Editing a nanobody against a YlxR domain-containing protein

The target is a YlxR domain-containing protein from Nocardioidaceae.

Target sequence, possibly a single domain of the protein: MTTPVRMCAGCRGRADKPTLVRLVWDGGSAVTIDEQQLLPGRGVYVHPACVERALKTRALARGLRRQLDAAAVRNVLASLSVG

Starting nanobody binder, numbered sequentially along the chain: EVQLLESGGGLVQAGDSLRLSCAASGRTSSISYMGWFRQAPGKEREFVAAISSSGDRTYYADSVKGRFTISRDNAKNTVYLQMNSLKPEDTAIYYCAAFPSVSGGSSSGGLRSMYWGQGTQVTVSS

Backbone model:
Amino acid sequence: MTTPVRMCAGCRGRADKPTLVRLVWDGGSAVTIDEQQLLPGRGVYVHPACVERALKTRALARGLRRQLDAAAVRNVLASLSVG
Amino acid sequence: EVQLLESGGGLVQAGDSLRLSCAASGRTSSISYMGWFRQAPGKEREFVAAISSSGDRTYYADSVKGRFTISRDNAKNTVYLQMNSLKPEDTAIYYCAAFPSVSGGSSSGGLRSMYWGQGTQVTVSS
């Protein structure tokens, strides 16, 4: 059995899927941070340490084909690091 | 903050039906999805079903397709899981979950990536 591999949107390196944070777009107006990687939909993956780079380069927005609220992304990700 | 309150769990026999409810309160305007996950003893939590805030998108795990139906009542901020043709394999604690959007205007600090209810036990005896 092989662990799924995905490309990090920030550094463009390939990594095991469980080491990455997933953002998912449902085809509508919402983008969700899918912390447990359980939601259906199109996903974009990024290392937690690479999130700022991916926001600055707009890599997350391009991968999802949606504009993102960078402040909202940072606020949600900050709450993950607390817990 | 978002609070989730599940109800409707219980003990039933194989082939029976149950309906679970999850009422959301608090800052619910940022929630893009609500759904159900379940965890049987000794197993990892698994996805069961989800529904978008608009109600027009629904998703199901393969193991429950055709038997379970997710729906919502927007006026009550409540999501339902109708579980038909229950099997002993469906025995688990069922958790309601809510997922905020990060594509709209930003929320105040302290927003979490997801919120969980306390869970409701469903036991299906053969």

All structures and outcomes here are model predictions, so experiments might show different effects on binding.

Trial 1. What does p.Ser101Phe, in the binder's CDR3 loop, do to the starting design?

Result: The variant scores below the start, which remains the baseline. Neither design docks convincingly, so contacts cannot explain why the aromatic ring fares worse than the small hydroxyl.

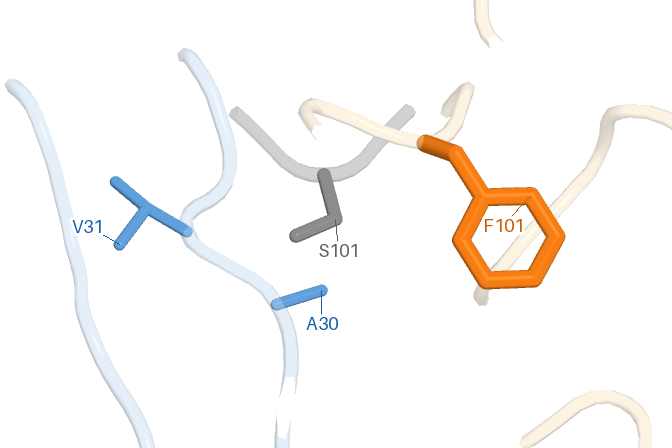
Edit p.Ser101Phe, with the old side chain in gray, the new one in orange, and target Ala30 and Val31 in blue. Here and below, any dashes link polar atoms that lie close in one sampled model; the text counts only contacts that most of the models share.

Trial 2. What happens when p.Tyr33Phe removes a hydroxyl from CDR1?

Result: The design is more likely to bind, by the model, and becomes the baseline. It now has a defined placement, with Phe33 resting against target Val24, Asp26, Thr32 and Leu39. This partly nonpolar patch probably suits a bare ring better than one whose hydroxyl needs a partner.

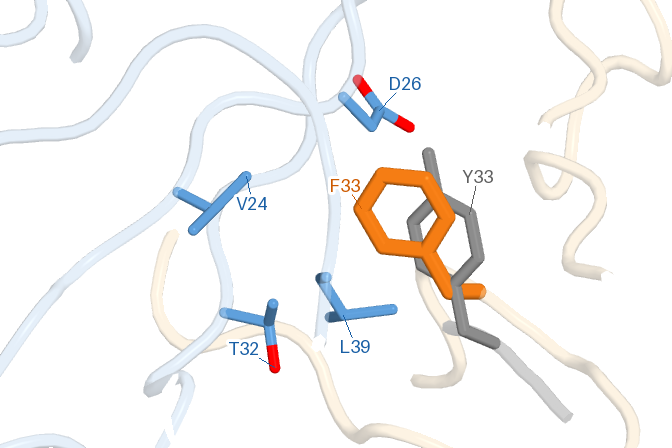
Edit p.Tyr33Phe among target Val24, Asp26, Thr32 and Leu39.

Trial 3. How does p.Ser113Met in CDR3 fare?

Result: It is expected to hurt and is dropped. Ser113 hydrogen-bonds to target Glu35, whereas the variant cannot be placed reliably. Methionine has no hydroxyl to offer the carboxylate, which may explain the loss.

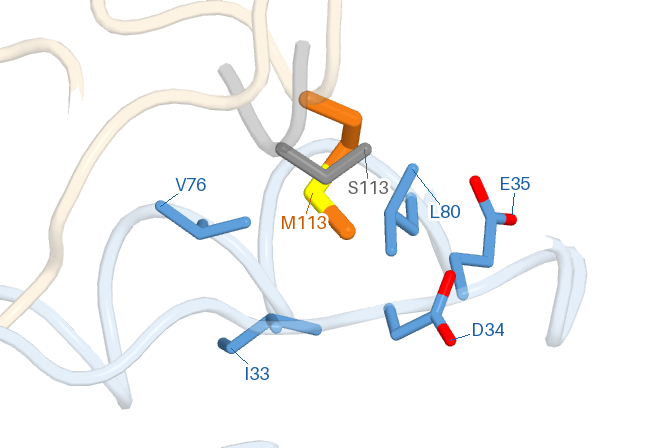
Edit p.Ser113Met near target Ile33, Asp34 and Glu35.

Trial 4. What follows from combining p.Ser101Tyr, p.Gly104Lys and p.Gly105Arg in CDR3?

Result: The combination comes out far behind in the prediction. In the baseline, Ser101 hydrogen-bonds to the backbone of target Val31, Gly104 grazes target Asp69, and Gly105 has no lasting contact. The variant has no dependable pose. Three large side chains may crowd this stretch, though their separate effects are unknown.

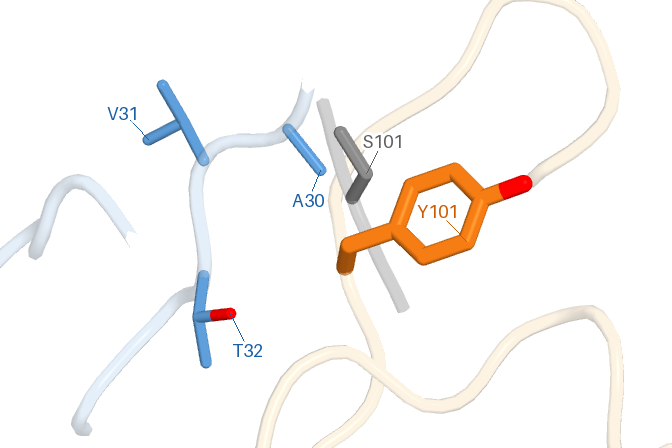
Edit p.Ser101Tyr beside target Ala30, Val31 and Thr32.

Trial 5. What does a negative charge in CDR3, from p.Ser103Glu, do?

Result: The model rates this design less likely to bind. Ser103 lies against target Val31 and hydrogen-bonds to the backbone of target Ser29 and Val31; with glutamate, the docking becomes uncertain. A longer side chain that cannot donate to backbone carbonyls is plausibly a poor substitute.

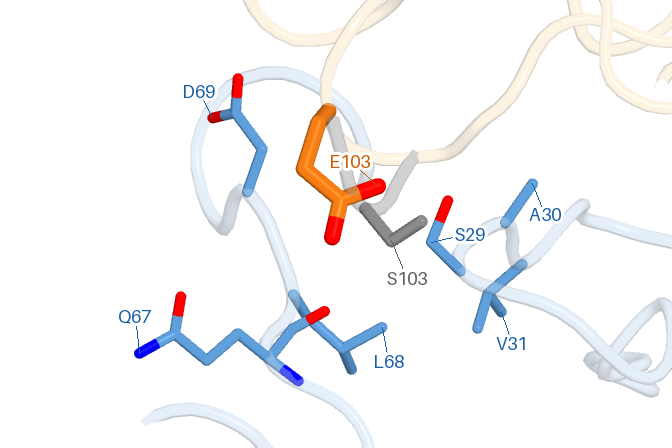
Edit p.Ser103Glu, overlaid on the baseline pose, with target Ser29, Ala30 and Val31.

Trial 6. How does p.Arg57Gln in CDR2 perform with p.Val102Lys and p.Met114Gln in CDR3?

Result: The set scores far below the baseline and loses its clear placement. Before the edits, Arg57 touches target Gly27 and Met114 touches target Gln36. Val102 sits among target Val31, Ile33, Ala72 and Val73, while its backbone hydrogen-bonds to those of target Val31 and Asp69. Putting a charge in that hydrophobic pocket is a likely cause, but is not tested alone.

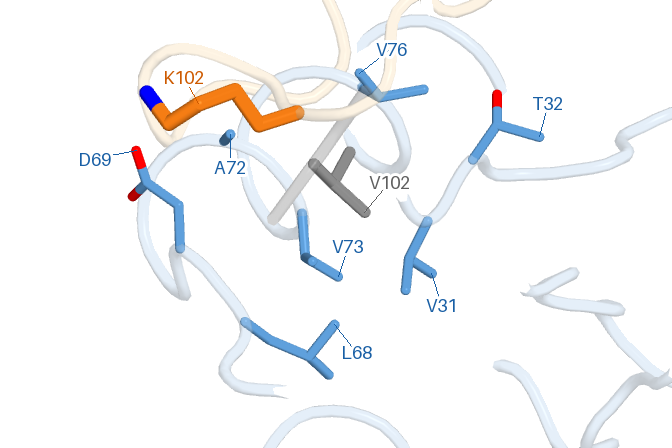
Edit p.Val102Lys, overlaid on the baseline pose, with target Val31, Ala72 and Val73.

Trial 7. What about the CDR3 pair p.Val102Ile and p.Gly105Asn?

Result: The pair comes out behind in the prediction, with no trustworthy pose. Isoleucine keeps valine's hydrophobic character, but its extra carbon may be too much for the pocket. Alternatively, Gly105, despite lacking a stable target contact, may give the loop flexibility that asparagine reduces.

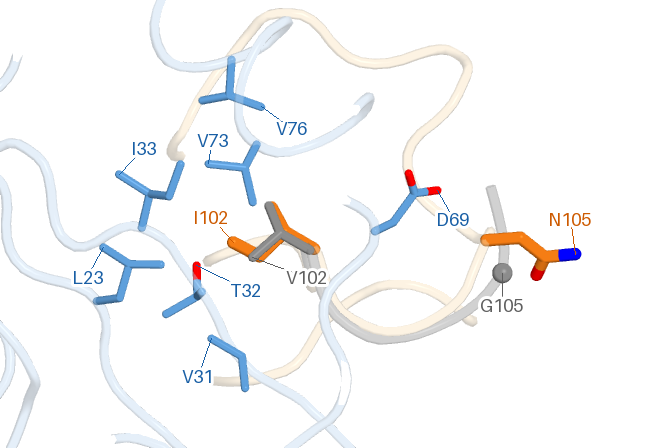
Edits p.Val102Ile and p.Gly105Asn with target Val31, Ile33, Asp69 and Val73.

Trial 8. Where does p.Phe33Tyr in CDR1, with p.Phe99Tyr and p.Val102Phe in CDR3, leave the design?

Result: It is far less likely to bind, by the model. Baseline Phe33 and Phe99 both lean on target Thr32 and Leu39, and Val102 occupies its pocket; the variant has no settled position. Tyr33 already fared worse than Phe33 in trial 2. A hydroxyl at binder position 99 and a bulky ring at 102 may add to the cost.

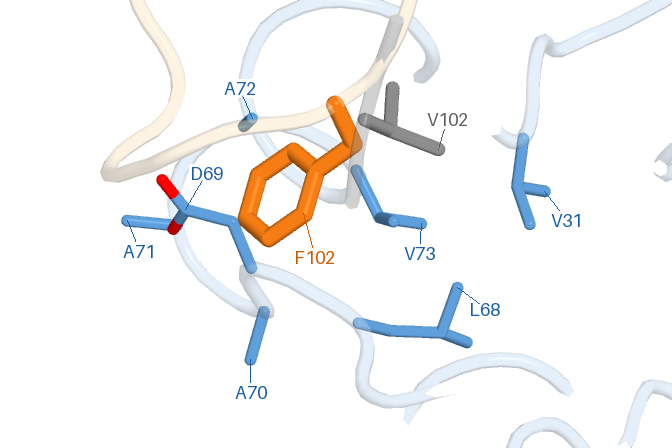
Edit p.Val102Phe, overlaid on the baseline pose, with target Val31, Asp69, Ala72 and Val73.

Trial 9. What do two CDR3 asparagines, p.Ser106Asn and p.Leu111Asn, change?

Result: This design scores far above the baseline and replaces it. Where Leu111 lay against target Ala72 and Val76, Asn111 meets Asn75 and Ser79 on the same target helix, with a backbone hydrogen bond to Ser79. Binder residue 106 shifts from brushing target Asp69 to brushing target Ser29 and Ala30.

Elsewhere, binder Ser107 gains packing and a hydrogen bond with target Asp69, and binder Phe33 reaches target Pro40. The loop seems to settle into a better polar fit, though neither edit can take the credit alone.

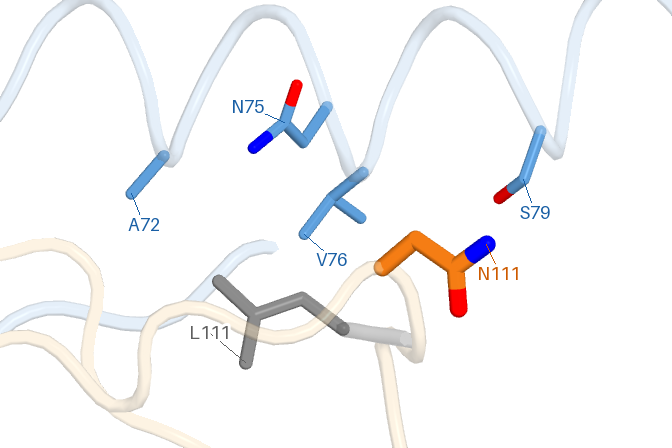
Edit p.Leu111Asn beside target Ala72, Asn75, Val76 and Ser79.

Trial 10. What is the effect of p.Phe33Ser in CDR1 plus p.Ser54Gln in CDR2?

Result: Together they are expected to hurt greatly. Phe33 covers target Val24, Asp26, Thr32, Leu39 and Pro40, of which serine keeps only Leu39. Binder residue 54 just skims target Gly28 either way, so the missing ring is the likelier cause. Binder Arg57 moves from target Gly27 to Pro40, and framework Phe37 and Phe47 pick up target Gln36 and Leu38, without making up the loss.

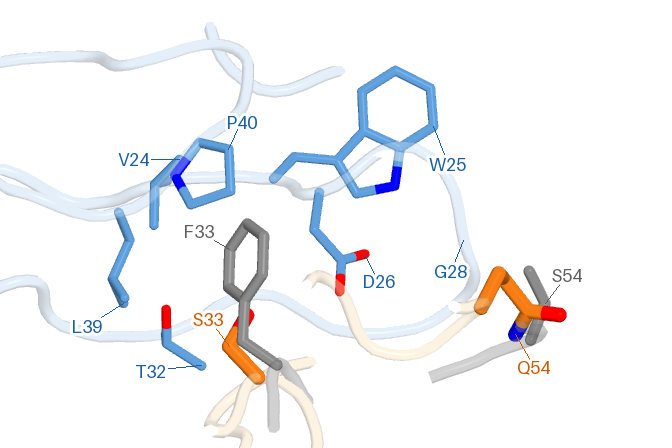
Edits p.Phe33Ser and p.Ser54Gln with target Val24, Asp26, Gly28, Leu39 and Pro40.

Trial 11. How does p.Ser52Asn in CDR2 fare alongside p.Gly104Ala and p.Met114Ala in CDR3?

Result: The trio comes out ahead in the prediction and forms the new baseline. Asn52 keeps serine's contact with target Asp26 and adds a hydrogen bond to its backbone. Ala104 retains the backbone bond that glycine makes with target Gln67 and now also nestles against target Gln67 and Leu68.

Ala114 gives up methionine's contact with target Gln36, and binder Phe33 loses target Thr32. The added amide and methyl group may outweigh these losses, but no edit is isolated.

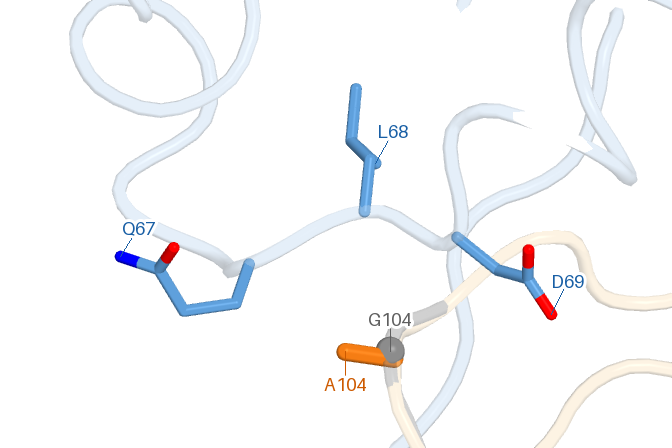
Edit p.Gly104Ala next to target Gln67, Leu68 and Asp69.

Trial 12. What happens with p.Phe99Pro, p.Ser103Asn and p.Asn106His, all in CDR3?

Result: Binding becomes far less likely, by the model, and no reliable pose emerges. The edits remove the Phe99 ring from target Thr32 and Leu39 and replace the Ser103 hydroxyl that bonds to the target backbone at Ser29 and Val31. Either could matter more than the edit to Asn106, whose contact is faint.

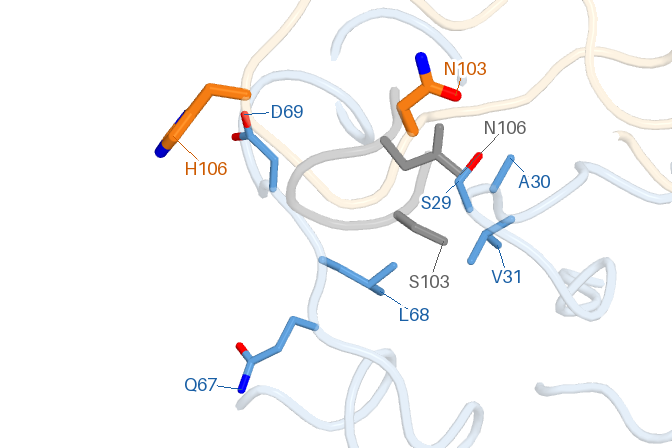
Edits p.Ser103Asn and p.Asn106His near target Ser29, Ala30 and Val31.

Trial 13. How does CDR3 respond to p.Ser107Lys and p.Asn111Phe?

Result: The variant scores far below the baseline. Ser107 hydrogen-bonds to target Asp69, but lysine finds no steady partner, despite its complementary charge. Phe111 rests on target Val76, giving up asparagine's contacts with target Asn75 and Ser79.

Among other shifts, binder Val102 loses its backbone bond to target Asp69, while binder Ser101 gains a bond to the backbone of target Val31. The larger side chains appear to disturb the loop beyond their own sites.

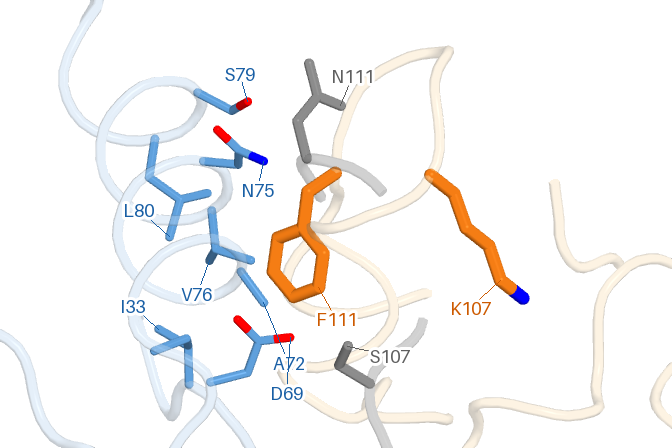
Edits p.Ser107Lys and p.Asn111Phe with target Asp69, Asn75, Val76 and Ser79.

Trial 14. What comes of p.Asn52Ser in CDR2 with p.Phe99Gly and p.Ala104Gly in CDR3?

Result: The prediction puts this design far behind, with its placement unresolved. Two edits undo the changes that added a bond to target Asp26 and packing against target Gln67 and Leu68. Earlier baselines dock with Ser52 and Gly104, so suspicion falls on removing the Phe99 ring from target Thr32 and Leu39.

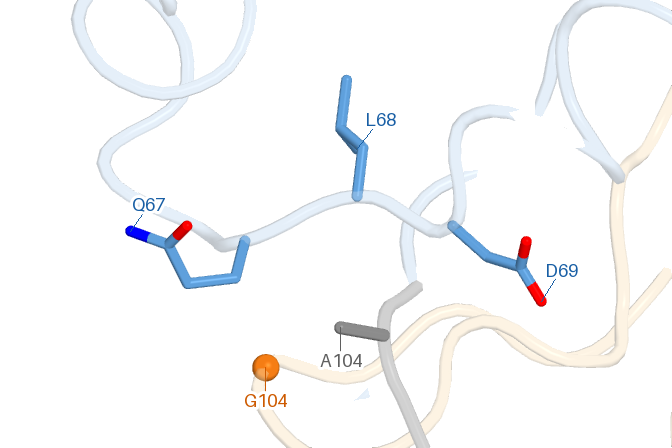
Edit p.Ala104Gly, overlaid on the baseline pose, with target Gln67, Leu68 and Asp69.

Trial 15. What does p.Val102Pro in CDR3 do by itself?

Result: It is expected to hurt badly. Val102 both fills a hydrophobic pocket and pairs with the backbone of target Val31 and Asp69, and the proline variant has no convincing fit. Proline lacks a backbone NH and restricts the chain's shape, which probably breaks that pairing.

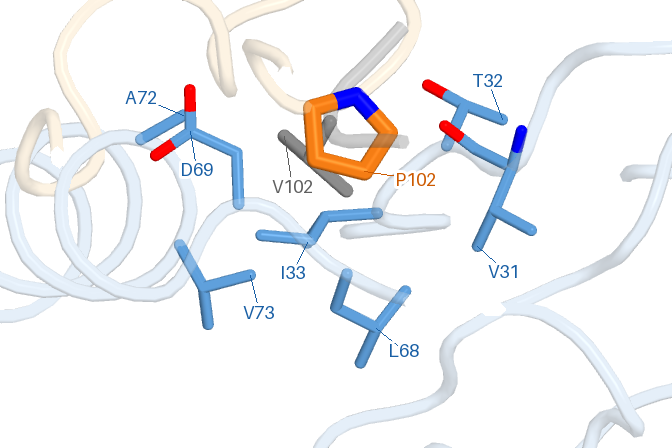
Edit p.Val102Pro, overlaid on the baseline pose, with target Val31, Ile33, Asp69 and Val73.

Trial 16. How does p.Asn111His in CDR3 compare with the baseline?

Result: It scores far below. Asn111 sits against target Asn75 and Ser79 with a backbone bond to the latter, whereas histidine only grazes target Ser79 and Leu80. Binder Val102 also loses its bond to target Asp69 and its contact with target Ala72, and a new bond from binder Gly105 to target Asn75 does not compensate. Polarity alone seems insufficient here, and asparagine's compact shape probably matters too.

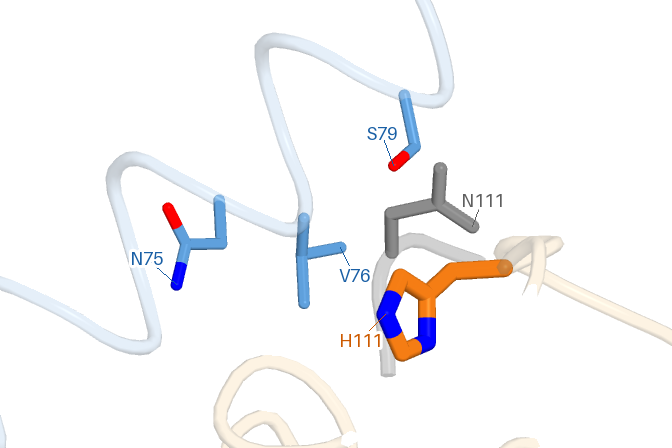
Edit p.Asn111His beside target Asn75, Val76 and Ser79.

Trial 17. What do the positive charges of p.Asn52Arg and p.Tyr59Arg in CDR2 and p.Val102Lys in CDR3 bring?

Result: The design comes out far behind in the prediction and cannot be docked with confidence. In the baseline, Asn52 bonds to the backbone of target Asp26 and Tyr59 lies against target Pro40. Long, charged arginines may suit neither role, and lysine again replaces the pocket valine, as in trial 6. The effects cannot be separated.

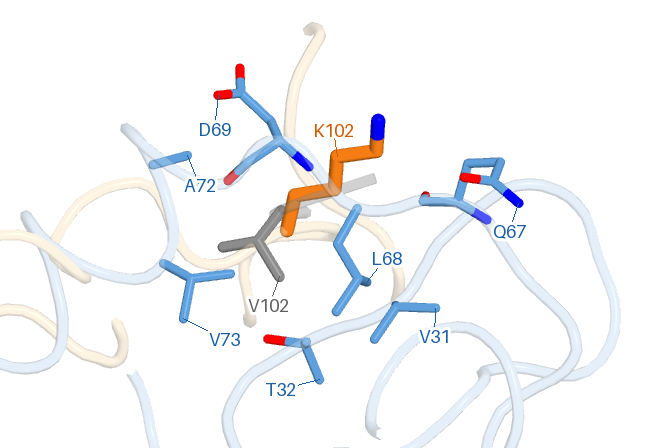
Edit p.Val102Lys, overlaid on the baseline pose, with target Val31, Asp69, Ala72 and Val73.

The best design overall is the baseline from trial 11, carrying p.Tyr33Phe, p.Ser52Asn, p.Gly104Ala, p.Ser106Asn, p.Leu111Asn and p.Met114Ala. It scores far above the start and has a confidently predicted interface.

Final sequence: EVQLLESGGGLVQAGDSLRLSCAASGRTSSISFMGWFRQAPGKEREFVAAINSSGDRTYYADSVKGRFTISRDNAKNTVYLQMNSLKPEDTAIYYCAAFPSVSAGNSSGGNRSAYWGQGTQVTVSS

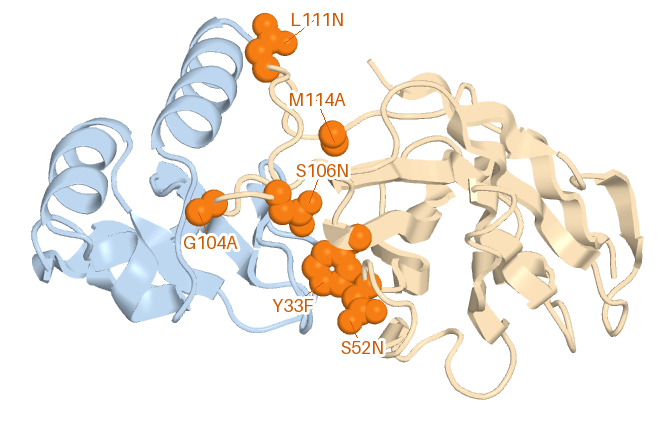
The final complex, with the target in pale blue, the binder in pale orange, and side chains that differ from the start as orange spheres.

Against this target, the predictions favor a CDR3 that pairs with the target backbone and places a compact hydrophobic side chain, Val102, among target Val31, Ile33, Ala72 and Val73. They also favor aromatic cover around target Leu39 and Pro40 from binder Phe33, Phe99 and Tyr59, with the most direct evidence for Phe33.

Around these anchors, the model prefers small, mostly polar binder residues: Ser103 for the backbone of target Ser29 and Val31, Ala104 for target Gln67 and Leu68, Ser107 for target Asp69, Asn111 for target Asn75 and Ser79, Ser113 for target Glu35, and Asn52 for target Asp26.

Single edits to the binder argue against tyrosine at 33, phenylalanine at 101, proline at 102, glutamate at 103, histidine at 111 and methionine at 113. Combined edits suggest, less firmly, avoiding charge or extra bulk at 102, loss of the rings at 33 and 99, and long basic side chains where small residues meet the target, even beside its acidic groups.